Client: What surface of the target, a polyhydroxyalkanoic acid system protein from Sphingomonadales, does my minibinder cover?

Consultant: A largely hydrophobic one, formed by helices and strands, with charged residues around it. All structures here are modeled, so every effect on binding is a prediction, not a measurement.

Client: The target is: MAQPIRFDIPHRLGRAEARRRMDGGLDDLDRAMPFASRIDKTWQEDRLVVEVTAMGQVTTAHLDVGDDHVHVALALPGLLGMFGEKIAGFFRKRTTELLEDKSKR

My starting binder is: DRSLIRREFRRFMRELAREFRELFREFVRELRASGGGEDAEEKAEQFAKQLAIAAAALGIIMYLILILRDEDKKKKKQ

Computed backbone of the complex, before any changes:
């Protein structure tokens, strides 16, 4: 039983432009991933469904594109469950640092 | 510029790999403390595979954040 982690990515691009950039960015990344990894994408209206395959493992991320944010839900495999909060915390800290980096106040 | 985005992405992936290496060590320590058994090597291998898929997925998400952030800076001018 995977325990998903959820977080929001703010943006000011508007839904259509954010969708366009995410779709194009994913195509760029697909060519850069190691051969052992596979990225499959599917759009369901404003939801981008990404299936990631590596080393015989598969997980799914849902990215719901909104007008001023993207809501992300990522399924974590079961053994990682005991570290789910550590993983989510690490990721949120890095994204927070990224967003505050050029803040001048 | 895409070169700055890729540099930030690689930095994130290195930091993530370091963090996941520590998680793997912690998992193995807990496995040995619980007696291990014949399933210990198989569980450690499965955990490593699960870390790999999680790292790939988190890397994808971070890259998309960088893409959205970079273009957001371009639109700050009004």
């Amino acid at each position: 039983m995977a325990q998903p982690i959820r977080f929001d990515i703010p943006h000011r691009l508007g839904r259509a432009e954010a969708r366009r950039r995410m779709d194009g960015g994913l195509d760029d990344l697909d060519r850069a991933m190691p051969f052992a990894s596979r990225i499959d994408k599917t759009w369901q209206e404003d939801r981008l469904v990404v299936e990631v395959t590596a080393m015989g493992q598969v997980t799914t991320a849902h990215l719901d594109v909104g007008d001023d944010h993207v809501h992300v839900a990522l399924a974590l495999p079961g053994l990682l469950g005991m570290f789910g909060e550590k993983i989510a915390g690490f990721f949120r800290k890095r994204t927070t640092e990224l967003l505050e980096d050029k803040s001048k106040r | 510029d895409r070169s700055l985005i890729r540099r930030e992405f690689r930095r994130f992936m290195r930091e993530l790999a370091r963090e996941f290496r520590e998680l793997f060590r912690e998992f193995v320590r807990e496995l040995r403390a619980s007696g291990g058994g014949e399933d210990a090597e198989e569980k450690a291998e499965q955990f490593a595979k699960q870390l790999a898929i999680a790292a790939a997925a988190l890397g994808i998400i971070m890259y998309l954040i960088l893409i959205l952030r970079d273009e957001d800076k371009k639109k700050k001018k009004q």

The first round tries L16S, F47M and K75Y. Leu16 touches target Phe90, Phe47 touches target Leu79, Leu80 and Phe83, and Lys75 has no lasting partner.

Consultant: The set is predicted to be neutral, so the starting design remains the current lead. Ser16 and Met47 keep the same partners, and Tyr75 finds none. Flexible methionine can probably follow the surface that phenylalanine covers.

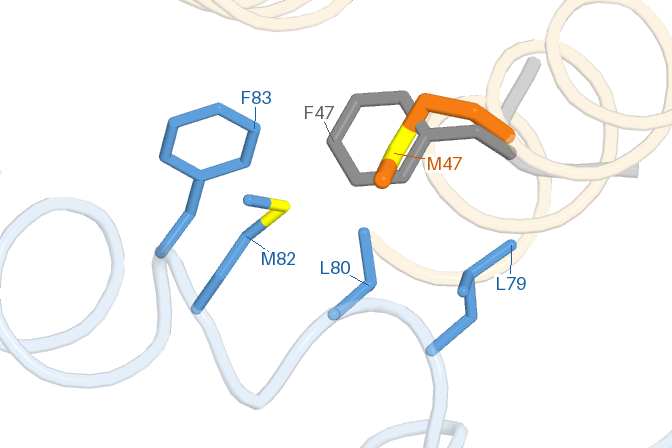
F47M beside target Leu79, Leu80, Met82 and Phe83, with the old side chain gray, the new one orange and the target blue. Here and below, any dashes link polar atoms that lie close in one sampled model; some don't hold up in repeat predictions, and the text doesn't count them.

Client: What about E71D and K74D? Loop residue Glu71 grazes target Leu13 and Arg21, while Lys74 makes no stable contact.

Consultant: Neutral in the prediction, and not kept. Asp71 only brushes target Arg21 and Asp74 stays free, so both seem too peripheral to matter.

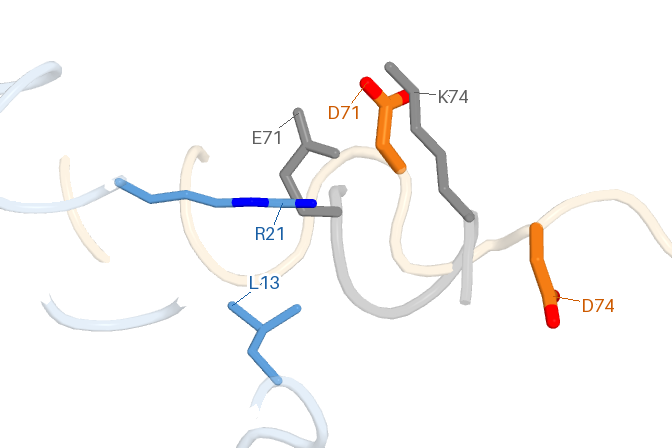
E71D and K74D, with target Leu13 and Arg21.

Client: And E26S, F47W and A54M? Glu26 touches target Phe83 and forms a salt bridge with Lys86. Phe47 covers its hydrophobic patch, and Ala54 grazes target Leu76 and Leu80.

Consultant: That comes out behind in the prediction and is dropped. Trp47 adds a hydrogen bond to the target's Leu79 backbone, and Met54 gains packing. But Ser26 loses its partners, and binder Phe27 leaves target Met82 and Phe83. Loosening the first helix may outweigh the gains.

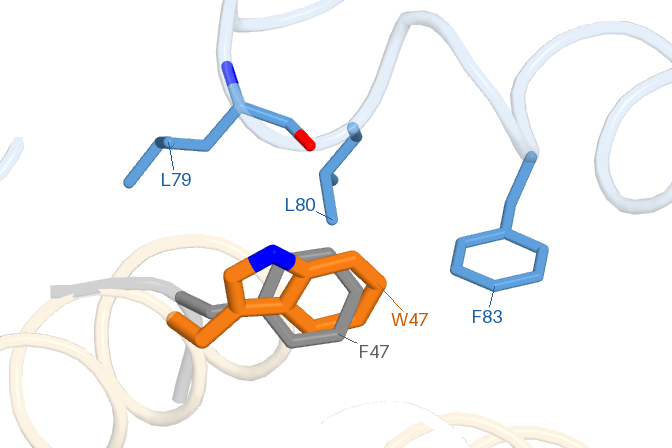
F47W with target Leu79, Leu80 and Phe83.

Client: How do A57E and E71K fare? Ala57 sits against target Leu74, and Glu71 is at the fringe.

Consultant: They are level by the score, so neither stays. Glu57 hydrogen-bonds to target Thr59, while Lys71 just skims Arg21. The new bond may merely repay the cost of putting a charge in hydrophobic surroundings.

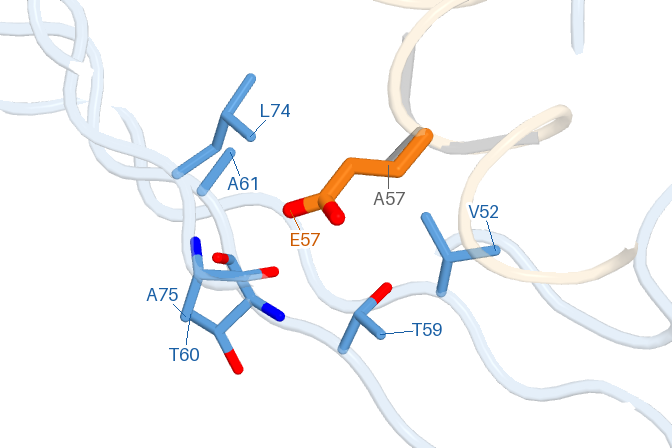
A57E among target Val52, Thr59, Ala61 and Leu74.

Client: Then E15S and K49A? Glu15 forms a salt bridge with target Arg94, and Lys49 lies along target Met55 and Gln57.

Consultant: The prediction is about unchanged, and so is the current lead. Both shorter side chains nearly lose touch with the target. That suggests these contacts are dispensable, perhaps because water competes for charged groups.

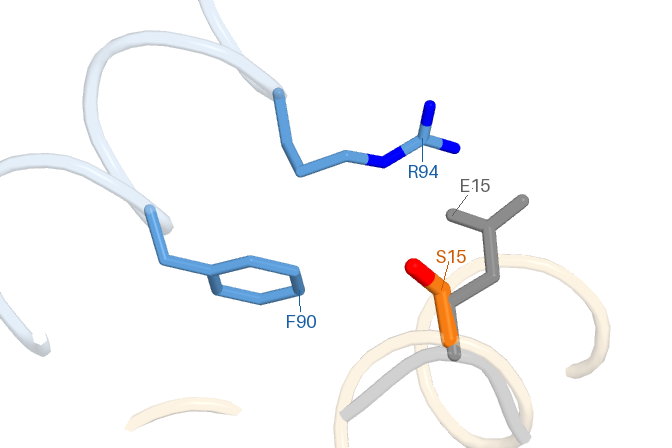
E15S near target Phe90 and Arg94.

Client: What of I60Y and M62Y? Ile60 contacts target Leu29, Ile39 and Val52, and Met62 contacts target Phe91.

Consultant: They are predicted to be neutral and are set aside. Tyr60 trades target Val52 for Leu26, Lys41 and Val50, while Tyr62 adds target Thr95 and Leu98. Rings apparently fit, but the wider contact brings no net gain.

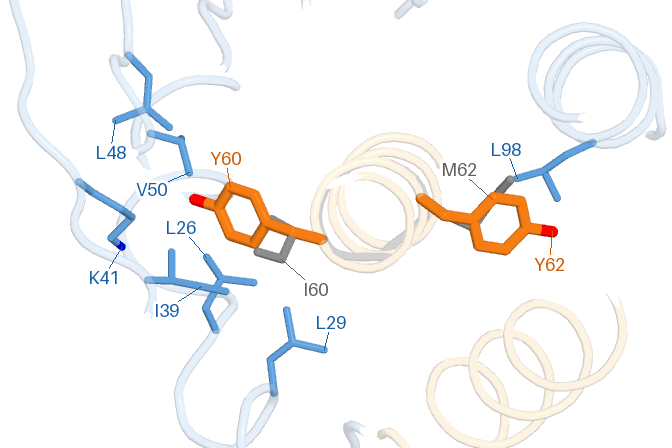
I60Y and M62Y with target Leu26, Leu29, Ile39, Lys41, Val50 and Leu98.

Client: Take M62F, I67V and R69A. Met62 meets target Phe91 and Ile67 meets target Arg21. Arg69 hydrogen-bonds to the target's Leu98 backbone and sits near its Lys102.

Consultant: This is predicted to be beneficial and becomes the current lead. Phe62 spans target Phe91, Arg94 and Leu98, and Val67 gains a backbone hydrogen bond to target Arg21. Ala69 touches target Lys102 without a competing positive charge. Fuller packing and less repulsion are both plausible causes, but no mutation is isolated.

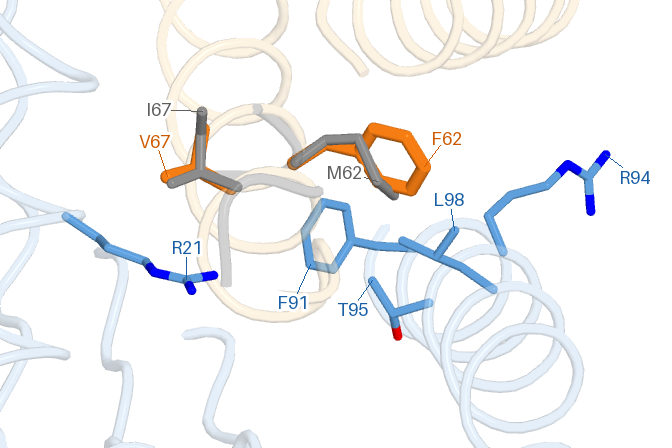
M62F and I67V with target Arg21, Phe91, Arg94, Thr95 and Leu98.

Client: On that background, L64I, L68E and A69G? Leu64 touches target Met22, Gly25 and Leu26. Leu68 touches target Ile9, Ala18, Met22 and Val70, and Ala69 meets target Lys102.

Consultant: Inferior by the score, so they are discarded. Ile64 swaps target Gly25 for Leu63, and Glu68 leaves its hydrophobic partners for target His11, Leu13 and Arg21. Gly69 hardly reaches the target. Charge probably suits the leucine's pocket poorly, and glycine may fray the helix.

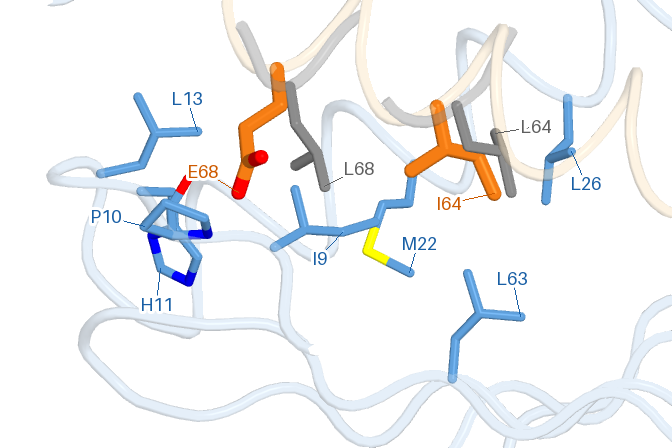
L68E and L64I with target Ile9, His11, Leu13, Met22, Leu26 and Leu63.

Client: What about Q50S and L58I? Gln50 rests on target Pro77, Leu79 and Leu80, hydrogen-bonding to the Leu79 backbone. Leu58 touches target Leu74 and Phe91.

Consultant: The pair is predicted to be deleterious and is not adopted. Ser50 loses target Leu79 and the hydrogen bond, and Ile58 loses target Leu74. Serine is likely too short, and isoleucine may branch too near the backbone.

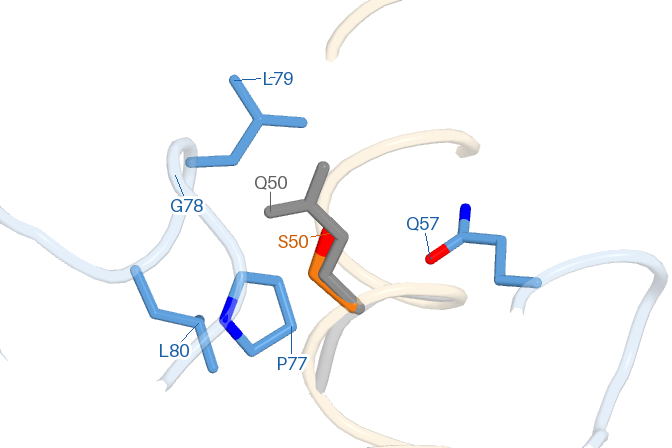
Q50S beside target Gln57, Pro77, Gly78, Leu79 and Leu80.

Client: And E15D with I53V? Glu15 pairs with target Arg94, and Ile53 lies across target Val52, Thr53, Ala54, Gln57 and Thr59.

Consultant: They come out ahead in the prediction, and both join the current lead. Asp15 keeps the salt bridge and adds target Phe90. Val53 exchanges target Thr59 for Val58, and binder Tyr63 gains a hydrogen bond to target Asp28. Slightly smaller side chains may seat the helices better, though either mutation could be responsible.

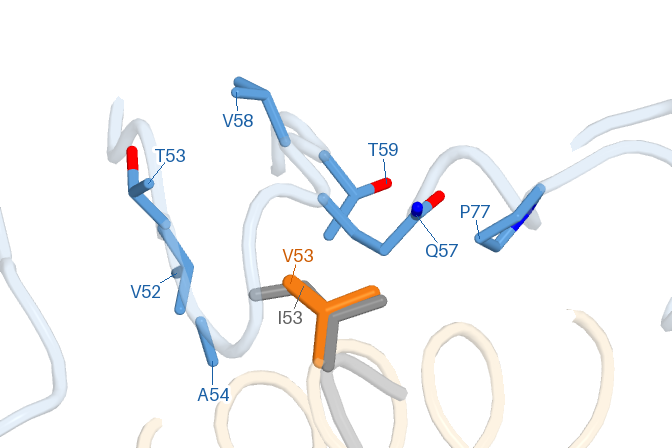
I53V against target Val52, Thr53, Ala54, Gln57, Val58 and Thr59.

Client: How about E19D and F47V? Glu19 touches target Phe90, and Phe47 still covers target Leu79, Leu80 and Phe83.

Consultant: Those fall behind in the prediction and are left out. Asp19 keeps target Phe90, although binder Asp15 loses it. Val47 retains only target Leu79, so it probably lacks the reach of phenylalanine or methionine.

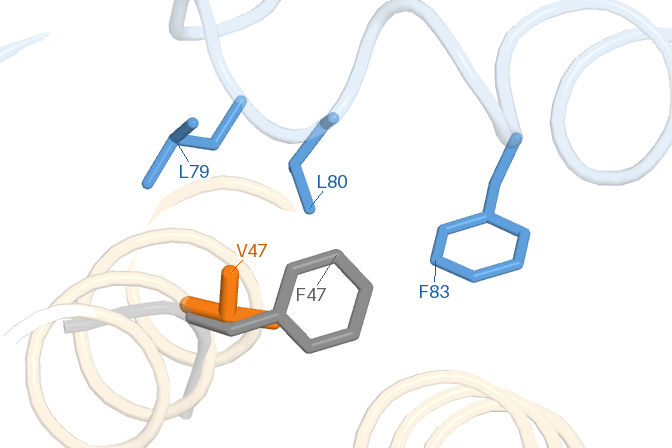
F47V with target Leu79, Leu80 and Phe83.

Client: What do E8D and K74D do? Neither Glu8 nor Lys74 has a lasting target contact.

Consultant: They are predicted to be neutral, leaving the current lead in place. Asp8 forms a salt bridge with target Lys102, and Asp74 stays free. An ion pair at the edge seems worth little.

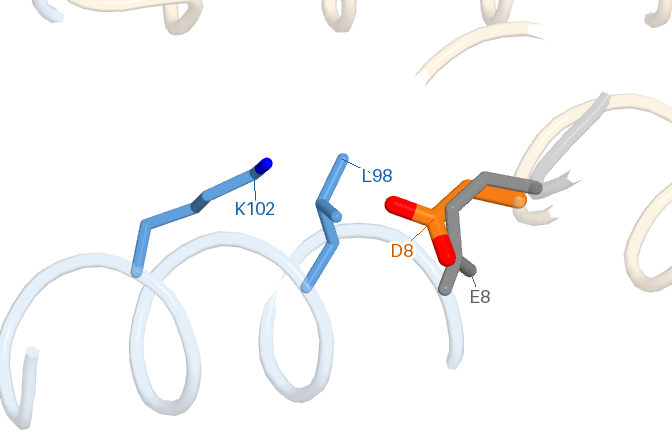
E8D near target Leu98 and Lys102.

Client: Then L23I and I65A? Leu23 contacts target Phe83 and Ile87, and Ile65 contacts target Ile9, Phe91 and Thr95.

Consultant: About even by the score, and not retained. Ile23 adds target Lys86, while Ala65 holds only target Ile9. The contacts don't explain why that loss is tolerated.

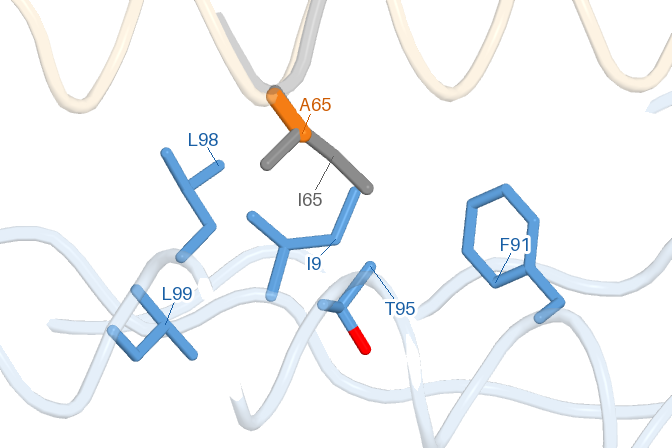
I65A with target Ile9, Phe91, Thr95, Leu98 and Leu99.

Client: And E30R with K76E? Glu30 brushes target Met82, and Lys76 has no regular partner.

Consultant: The prediction hardly moves, so neither is kept. Arg30 leans on target Phe83 and Glu76 stays unengaged. Both positions are probably exposed enough to accept either charge.

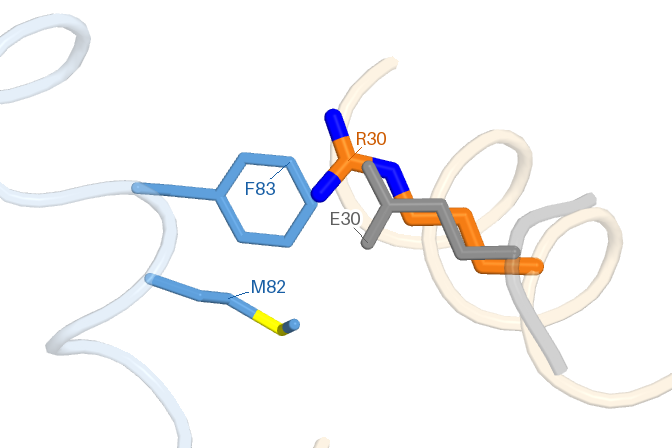
E30R beside target Met82 and Phe83.

Client: What about F20Y, V53A and F62L? Phe20 touches target Ile87, Val53 covers the target from Val52 to Ala54 plus Gln57 and Val58, and Phe62 spans target Phe91, Arg94, Thr95 and Leu98.

Consultant: That is predicted to be strongly deleterious, and the current lead stands. Tyr20 loses steady contact, Ala53 keeps only target Gln57, and Leu62 only target Leu98. Packing thins at separate sites at once, which likely explains the large drop, though the blame cannot be divided.

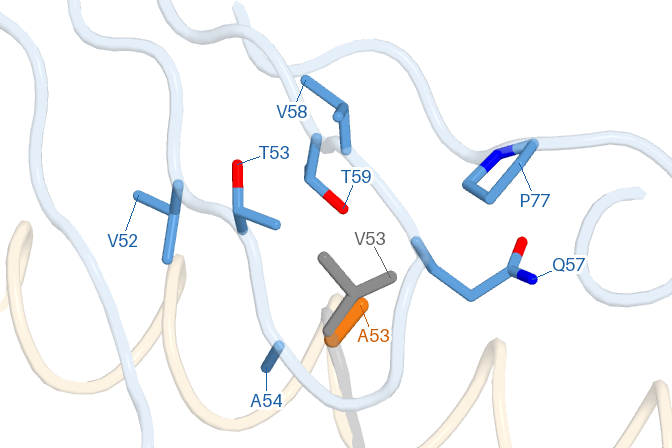
V53A with target Val52, Thr53, Ala54, Gln57 and Val58.

Client: How do A54V, D72E and Q78N compare? Ala54 grazes target Leu80, Asp72 sits near the similarly charged target Glu17, and Gln78 is free.

Consultant: They are level in the prediction and not carried forward. Val54 contacts target Leu76, Pro77 and Leu80, Glu72 hydrogen-bonds to the target's Arg12 backbone, and Asn78 stays free. Losses elsewhere, including binder Val67's hydrogen bond to target Arg21, may cancel the gains.

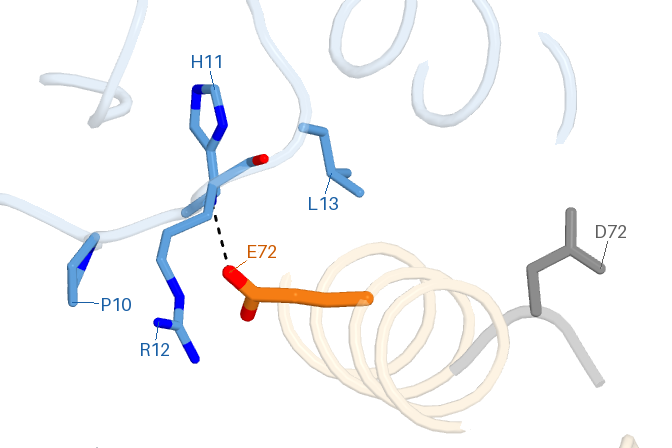
D72E with target Pro10, His11, Arg12 and Leu13, the old binder overlaid on the new pose.

Client: And F47L with L58Y? Phe47 touches target Leu79, Leu80 and Phe83, and Leu58 touches target Leu74 and Phe91.

Consultant: The pair is inferior by the score and is dropped. Leu47 loses target Leu80, and binder Glu26 slips off target Phe83. Tyr58 adds target Leu76 and Ile87, but may be burying its hydroxyl among hydrophobic groups. Either could be the cost.

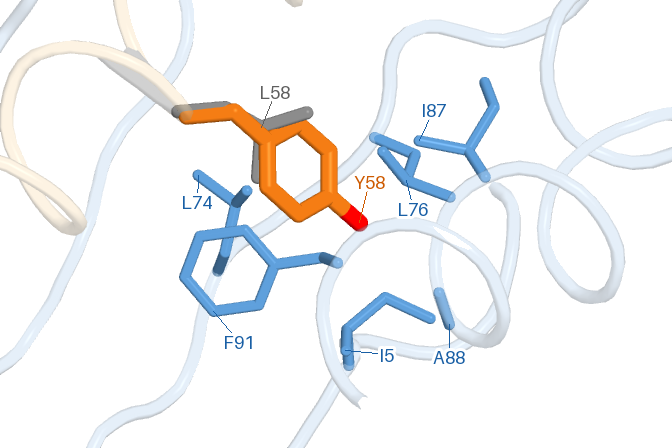
L58Y among target Ile5, Leu74, Leu76, Ile87, Ala88 and Phe91.

Client: Which design is best overall?

Consultant: The one carrying E15D, I53V, M62F, I67V and R69A. It is predicted to be superior to the start, with a confidently modeled interface. Its sequence is: DRSLIRREFRRFMRDLAREFRELFREFVRELRASGGGEDAEEKAEQFAKQLAVAAAALGIIFYLILVLADEDKKKKKQ

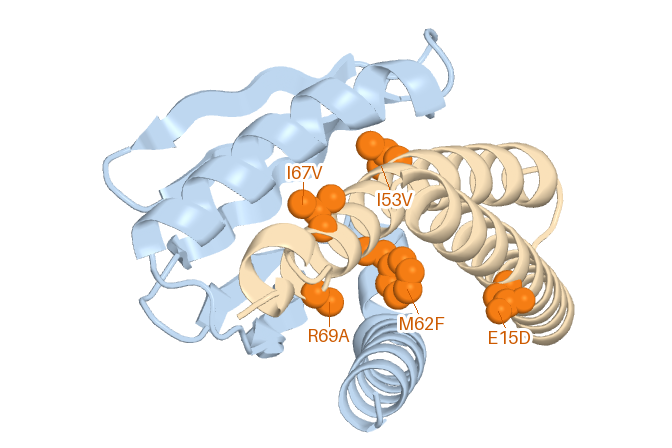
The final complex, with the target pale blue, the binder pale orange and the side chains that differ from the start as orange spheres.

Client: So what does this target want from a binder?

Consultant: The predictions favor a hydrophobic second helix of closely fitted side chains. That means a long or aromatic residue like Phe47 over target Leu79, Leu80 and Phe83, compact Val53 on the strands, Leu58 between target Leu74 and Phe91, and Phe62 along target Phe91 to Leu98. Binder Ile60, Ile61, Leu64 and Leu68 extend that face, while Gln50 reaches the target's Leu79 backbone. On the first helix, binder Phe12, Phe20, Leu23 and Phe27 cover the target from Met82 to Arg94, flanked by Asp15 and Glu26 opposite positive charges.

Most mutations come in groups, so the cautions are inferences. The predictions argue against trimming binder positions 47, 50 and 62 or cutting 53 to alanine, and against hydroxyl-bearing rings at 20 or 58, charge at 68 and glycine at 69. They lean toward a small, uncharged residue at 69, beside target Lys102, and show little reward for changing the tail or adding salt bridges at the rim.